Scientist: The target is a HicA family addiction module toxin from a Chloroflexota bacterium: MLISEARAVAKRDNRVDAMRRNPSSVRFDDLCRLLEDHGFTMRPHSGGSHRVFRHPQLADNLSIPERRPAVRAVYVKKALRAIDAIEEE

The starting antibody Fv, numbered sequentially along each chain, is: VH: QVQLQQSGAELVRPGTSVKVSCKASGYTFTKQSIQWIKQRPGQGLEWIGVIYPDSGSTDYNANFKGKATLTADKSSSIVYMQLSSLTSDDSAVYFCARLSYYDGYALAYWGQGTTLTVSS VL: DVVMTQTPLSLPVSLGDQASISCSSSQSLQQFSGNNFLHWYLQKPGQSPKLLIYKASNRASGVPDRFSGSGSGTYFTLKISRVEAEDLGVYFCSQNGYFPGTFGGGTKLEIK

Computed backbone of the complex, before any changes:
Amino acid sequence: MLISEARAVAKRDNRVDAMRRNPSSVRFDDLCRLLEDHGFTMRPHSGGSHRVFRHPQLADNLSIPERRPAVRAVYVKKALRAIDAIEEE
Amino acid sequence: QVQLQQSGAELVRPGTSVKVSCKASGYTFTKQSIQWIKQRPGQGLEWIGVIYPDSGSTDYNANFKGKATLTADKSSSIVYMQLSSLTSDDSAVYFCARLSYYDGYALAYWGQGTTLTVSS
Amino acid sequence: DVVMTQTPLSLPVSLGDQASISCSSSQSLQQFSGNNFLHWYLQKPGQSPKLLIYKASNRASGVPDRFSGSGSGTYFTLKISRVEAEDLGVYFCSQNGYFPGTFGGGTKLEIK
């Protein structure tokens, strides 16, 4: 059965590709949802402007500043690199 | 095929240390963390800690700080857990386990378990 | 630490019965996205745990559709629509949304 391989191929997340193409237009809530769908958990808010994410596959936390109407592109790219780091088999 | 193969059962005396191993195969060892879980009869499952083999970084349940030490040998793809100052409370089955990306980052791959008996 | 409480401790059944196991958590497991990082495992005698359900309601690969998970926040249920002999063993719920990850105390599914 090739379910694991089929899931790997089918797991390509169109949101990841879209955000790579246009990282300057990504809303904070959309990035948070993407991160959580990829296994990150948001640490409890302590009142600062940053939201901190932990992933059980990553030793280091990921810190993303909340900003409206969009997250700065550098932080979107940082989040996408973290997702790339956990998606490899 | 992802496999986690653990070392065999241990019978040890109180006050000593023991080192159990977990050999990983079927995936890139340095790209995945390895977690350890304790199971005492009637006590359920208890998470011990995690090691990230690439960096050697570890994180522990507070209940196991000073009791358990996790290390990794990248050249052999083996994770070790050392348990120190053994008491009868350490008698348990110990599992190594790995998360699965495709199963919501739940523990989908488990070793067969290593039984530790601490007998006076 | 997040405390996971399972009920019942023992669930005697006849083959073909519906079975229902509950798990509650001392804190909400629901994330910003609406995901619940709550998982179910079955441990058969002499074996290591096997993942059944991840993120409250998703069946792991190869798990029969007679298993279903539901719930959100602090209360979760695992149901088996028609118990088969291969389903006997100890069921654990687990959370890994908070550090450290924690497990419920287990529910033994056994023949009457």

Colleague: Every structure and binding outcome here is a computed prediction, not a measurement.

Scientist: The first variant is VH Y52L/Y102W with VL F32E. VH Y52 touches target P56 through A59, VH Y102 meets R7 and K11, and VL F32 meets D29, C32, E36 and M42. Does this favour binding?

Colleague: It is predicted to disfavour binding strongly, and no reliable pose emerges. Placing a glutamate near target D29 and E36 may contribute.

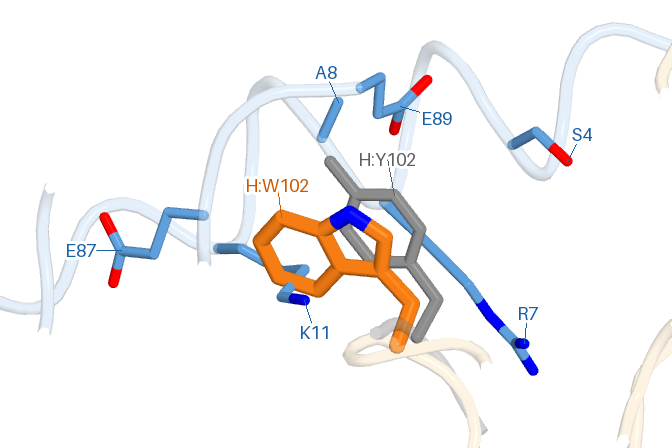
VH Y102W overlaid on the earlier pose near target R7 and K11, with the old side chain gray, the new orange and target residues blue. These views use one predicted model apiece and draw its polar contacts as dashes; the text goes by what most predictions agree on, which may be fewer bonds.

Scientist: VH Y105 hydrogen-bonds to the backbone of target H38 and packs against H38, G39, H55, Q57 and I86. Does VH Y105D tighten or loosen the complex?

Colleague: It loosens the modelled complex, leaving the pose uncertain. A short, charged aspartate probably cannot replace the ring's broad packing.

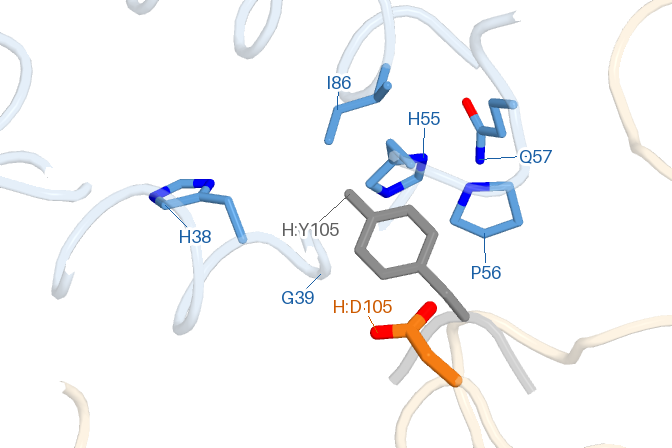
VH Y105D near target H38, H55 and I86.

Scientist: VH L99 rests on target P56 and Q57. Is binding better with VH L99F?

Colleague: No, predicted binding is about the same, so the leucine stays. The ring keeps only P56. A new salt bridge from VH R98 to target E89 may offset lost hydrogen bonds to Q57 and K11.

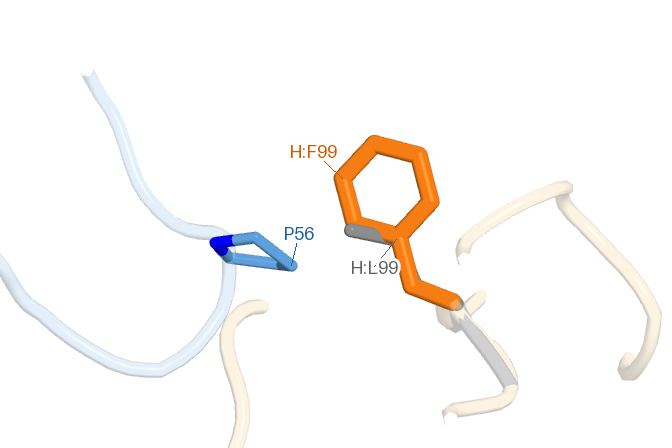
VH L99F beside target P56, with the old binder overlaid on the new pose.

Scientist: Is VH S57W/Y101W with VL F32Y likely to strengthen binding? VH S57 grazes target A59, VH Y101 meets K11, I86 and E87, and VL F32 lies by D29.

Colleague: No, binding is expected to weaken greatly, with no dependable pose. All three side chains grow, so crowding is plausible.

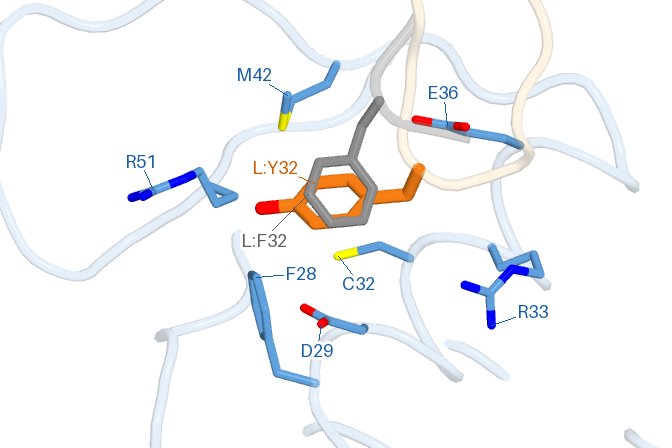
VL F32Y near target D29, C32 and M42.

Scientist: What about VL F32Y with VH D59T, where the aspartate forms a salt bridge with target R54?

Colleague: The pair disfavours predicted binding and gives no clear pose. Either the missing charge or the added hydroxyl could be responsible.

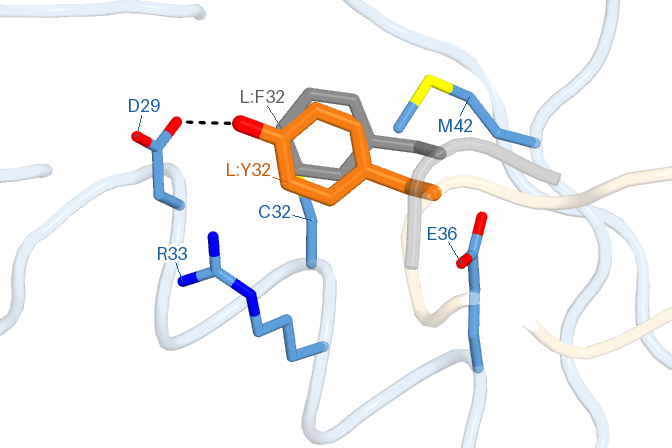
VL F32Y near target D29, R33 and E36.

Scientist: Next is VH Y105F with VL F37Y. The tyrosine bonds to target H38's backbone, and the phenylalanine packs against G39 and T41. Tighter or looser?

Colleague: Much tighter in the model, making this the current lead. VH F105 loses that bond but keeps most of its packing, while VL Y37 hydrogen-bonds to the backbones of target E36 and G39. VL Q31 and N35 also gain hydrogen bonds nearby. The hydroxyl may be more useful on VL, though neither change appears alone.

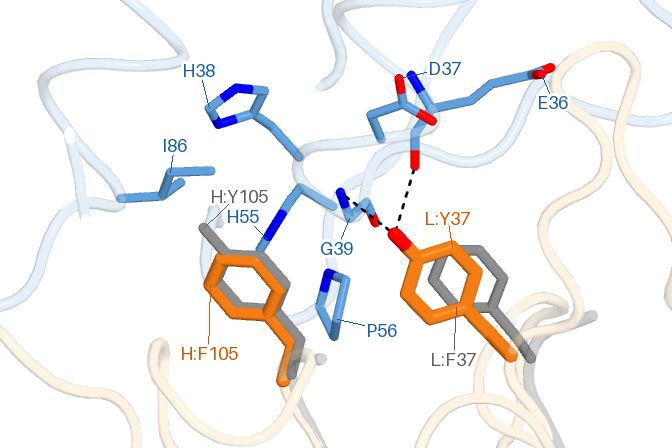
VH Y105F and VL F37Y near target E36, G39 and H55.

Scientist: Does VH S33M/F105P with VL F32W bind better? VH S33 bonds to target Q57, VH F105 packs around H55, and VL F32 now lies against D29 and R33.

Colleague: No, the prediction is far worse, without a trustworthy pose. Losing both a hydrogen-bonding side chain and a packing ring could explain it.

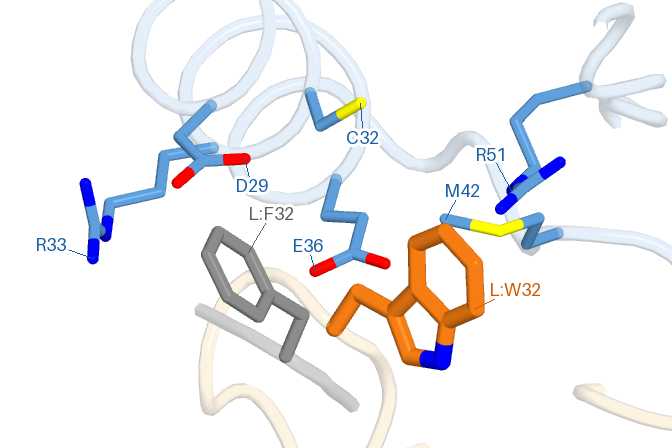
VL F32W overlaid on the earlier pose near target D29 and R33.

Scientist: VH Y52 bonds to the backbones of target P56 and L58 and covers Q57 through A59, while VL K55 skims D37. Is VH Y52V with VL K55N likely to help?

Colleague: No, it probably weakens binding greatly. The modelled pose shifts, VH V52 touches only target Q57, and VL N55 has no stable contact. Valine presumably lacks the tyrosine's reach.

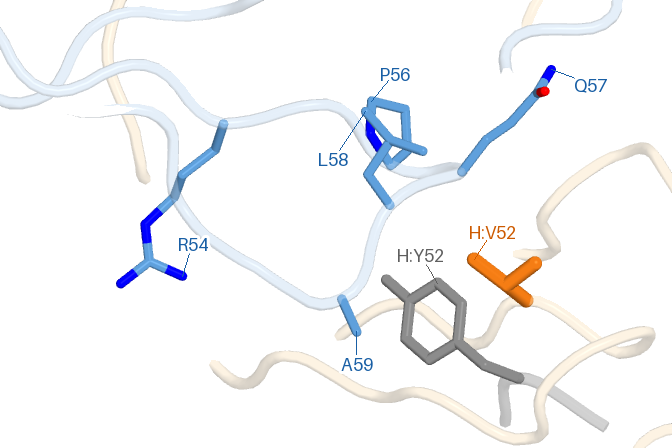
VH Y52V beside target P56 through A59.

Scientist: VL S33 packs against target R33 and hydrogen-bonds to E36 through both backbone and side chain. Does VL S33K favour binding?

Colleague: This single change strongly disfavours predicted binding, and no convincing pose remains. Despite the nearby acids, lysine is probably too long to replace serine's close hydrogen bond.

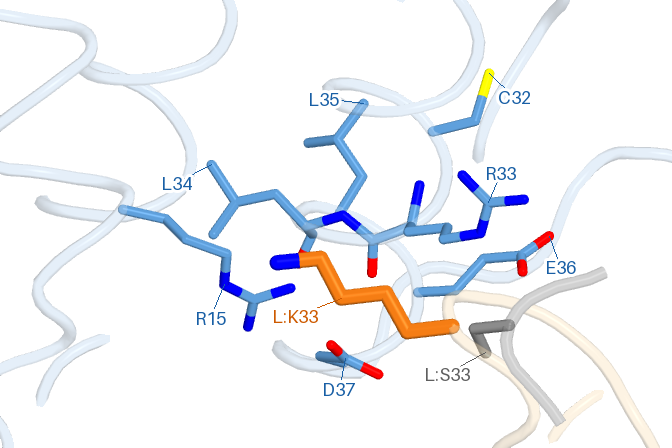
VL S33K overlaid on the earlier pose near target R33 and E36.

Scientist: How does VH S100D/Y101W with VL Q31I affect the complex? VH S100 brushes target E88, VH Y101 meets K11, E87 and E88, and VL Q31 bonds to F40's backbone and T41.

Colleague: It loosens greatly in the model and adopts a different pose. VH D100 has no lasting contact, VH W101 moves to target R54, and VL I31 only grazes M42. Lost glutamine bonds and an added acid near E88 are both possible causes.

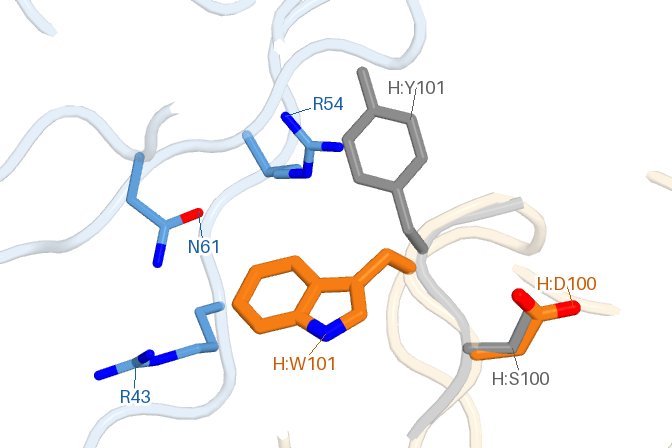
VH S100D/Y101W with target R43, R54 and N61, the old binder overlaid on the new pose.

Scientist: VL F99 packs against target R54. Is binding better with VL F99R?

Colleague: Yes, it is predicted to be better, and this becomes the current lead. The arginine still packs against target R54 despite their like charges, so the local contacts don't explain the gain. New contacts from VH K31 and Q32 to target E87 may contribute.

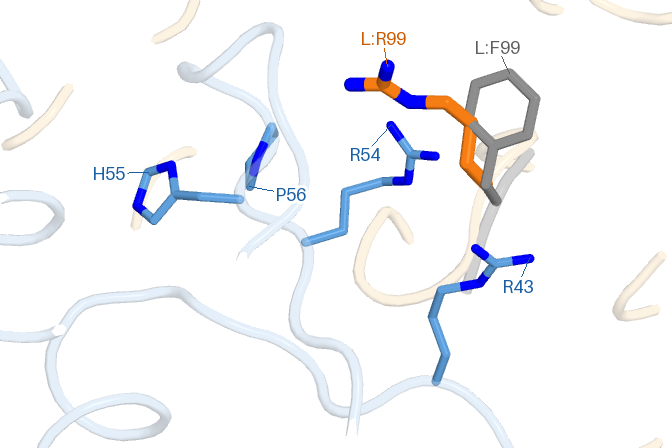
VL F99R beside target R54 and P56.

Scientist: Is VH R98N/F105Q likely to strengthen binding? VH R98 now has no consistent contact, and VH F105 meets target H38, G39, H55 and I86.

Colleague: No, a large weakening is predicted, with the pose unresolved. Losing the ring again seems costly, though the arginine might support its own loop.

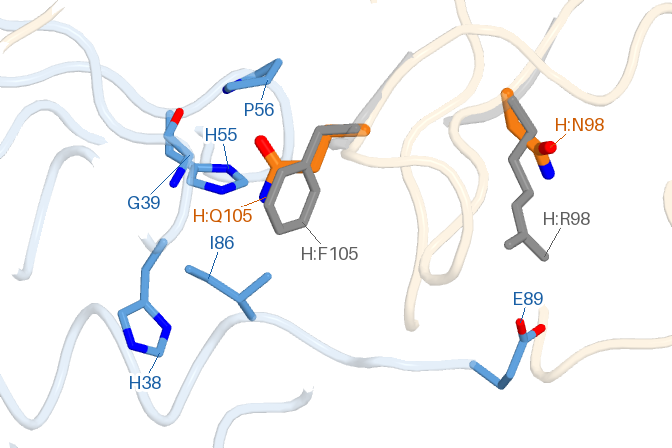
VH R98N/F105Q overlaid on the earlier pose near target H55, I86 and E89.

Scientist: Consider VH S33N with VL A56V/N96I. VH S33 bonds to target Q57, VL A56 makes no regular contact, and VL N96 brushes P56. Favourable or not?

Colleague: The model favours it, so all three enter the current lead. VH N33 bonds to the backbones of target P56 and Q57, while the changed VL positions stay peripheral. VH K31 gains a salt bridge to target E87 and VL R99 bonds to P56's backbone, although VH D59 loses its bridge to R54. The asparagine's reach may help, but its effect isn't isolated.

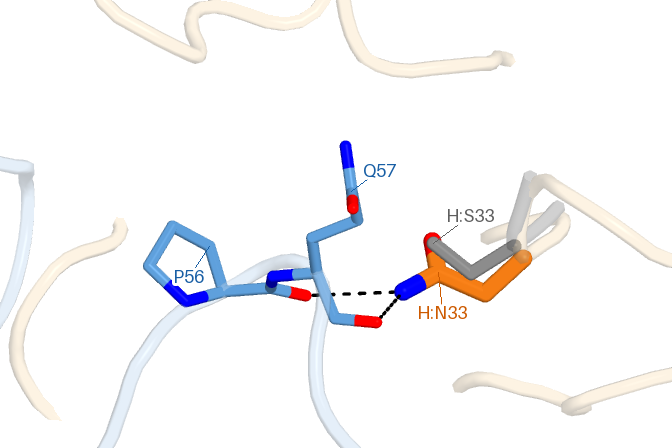
VH S33N beside target P56 and Q57.

Scientist: Does VH Y27K/Y52G with VL Q31F tighten things? VH Y27 skims target E89, VH Y52 holds L58 and A59, and VL Q31 bonds to F40 and T41.

Colleague: It greatly loosens the computed complex, and no firm pose is found. Two hydrogen-bonding anchors disappear together, which is probably too much.

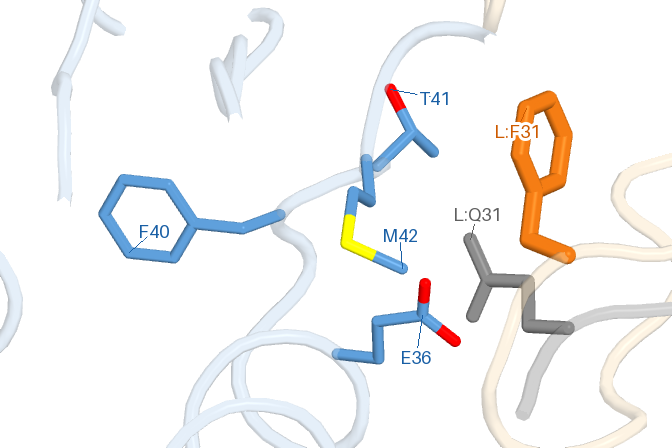
VL Q31F near target E36, F40 and T41.

Scientist: VH Y101 packs against target K11, I86 and E88, and VL Y37 bonds to E36 and G39. Does VH Y101S with VL Y37W bind better?

Colleague: No, worse in the prediction. The serine bonds to target E89, and the tryptophan keeps only packing against G39. The new bonds apparently cannot repay what the tyrosines supplied.

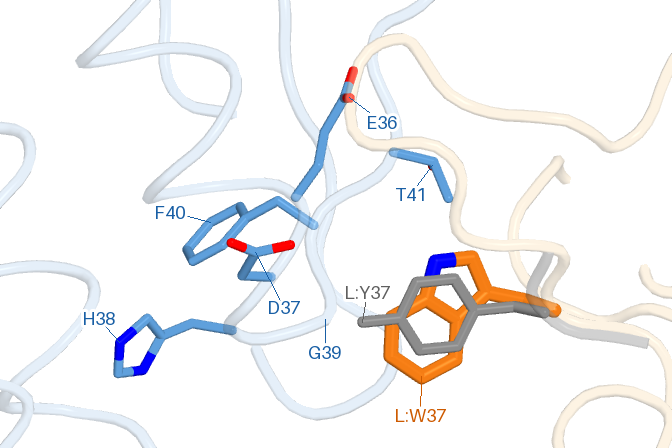
VL Y37W near target E36 and G39.

Scientist: Is VL F32L/N35K/R99P likely to help? VL F32 meets target D29, R33 and E36, VL N35 bonds to E36 and D37, and VL R99 touches R54 and P56.

Colleague: No, it probably weakens binding. In the model, the lysine forms a salt bridge with target D37 but drops the E36 bond, the leucine loses D29, and the proline keeps only R54. VL Q31 also loses its bonds to target F40 and T41. Those losses seem to outweigh the bridge.

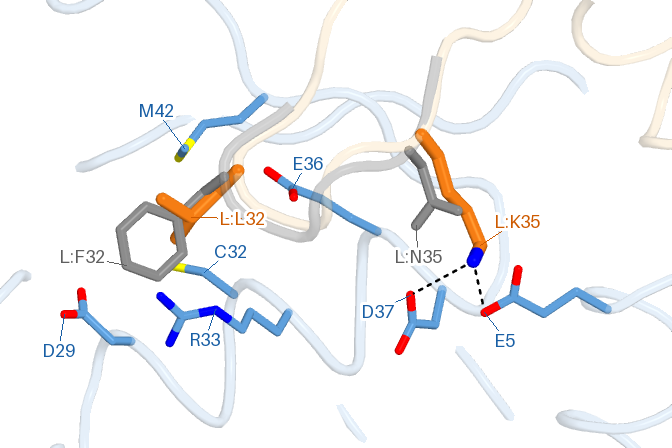
VL F32L/N35K near target D29, E36 and D37.

Scientist: What of VH Y52M/Y101T with VL N35Q? VH Y52 holds target L58 and A59, VH Y101 spans K11, I86 and E88, and VL N35 bonds to E36 and D37.

Colleague: It strongly disfavours predicted binding. The glutamine preserves both bonds, but the methionine loses the bond to target L58's backbone, and the threonine reaches only E88. That points toward the missing tyrosines.

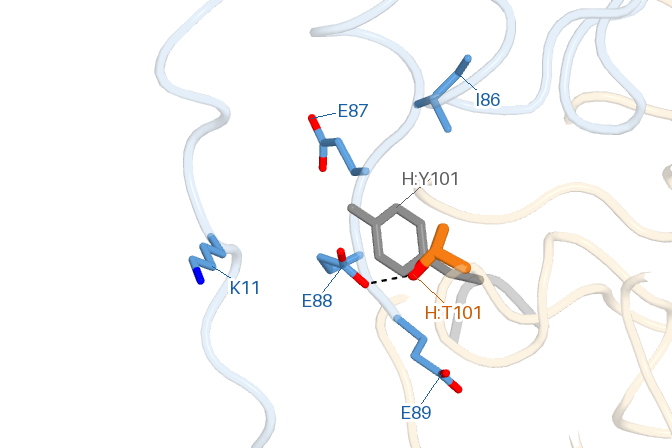
VH Y101T near target K11, I86 and E88.

Scientist: Which design is best overall?

Colleague: The one carrying VH S33N/Y105F and VL F37Y/A56V/N96I/F99R, predicted to bind far better than the start, with a confidently modelled interface: VH: QVQLQQSGAELVRPGTSVKVSCKASGYTFTKQNIQWIKQRPGQGLEWIGVIYPDSGSTDYNANFKGKATLTADKSSSIVYMQLSSLTSDDSAVYFCARLSYYDGFALAYWGQGTTLTVSS VL: DVVMTQTPLSLPVSLGDQASISCSSSQSLQQFSGNNYLHWYLQKPGQSPKLLIYKVSNRASGVPDRFSGSGSGTYFTLKISRVEAEDLGVYFCSQIGYRPGTFGGGTKLEIK

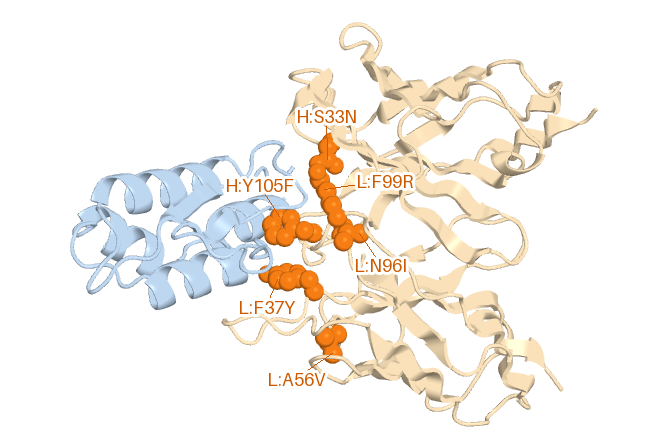
The final complex, with the target pale blue, the binder pale orange and changed side chains as orange spheres.

Scientist: So what does this target want from a binder?

Colleague: The predictions favour hydrogen bonds to its exposed backbone, supported by aromatic packing. Around target E36 to T41, that means glutamine at VL 31, a small serine at VL 33, asparagine at VL 35 and tyrosine at VL 37, with phenylalanine at VL 32 against D29 and R33. Along target H55 to A59, they favour VH N33, Y52 and F105, plus VL R99. Near the acidic C-terminus, VH K31, Q32, Y101 and Y102 supply a salt bridge, hydrogen bonds and packing.

They argue against lysine at VL 33 and aspartate at VH 105. Every variant that replaces VH Y52, VH Y101, VL Q31 or VL F32 also fares worse, though always with other changes present. Charge alone is a poor guide to these predictions: lysine beside target E36 hurts, while arginine beside R54 helps.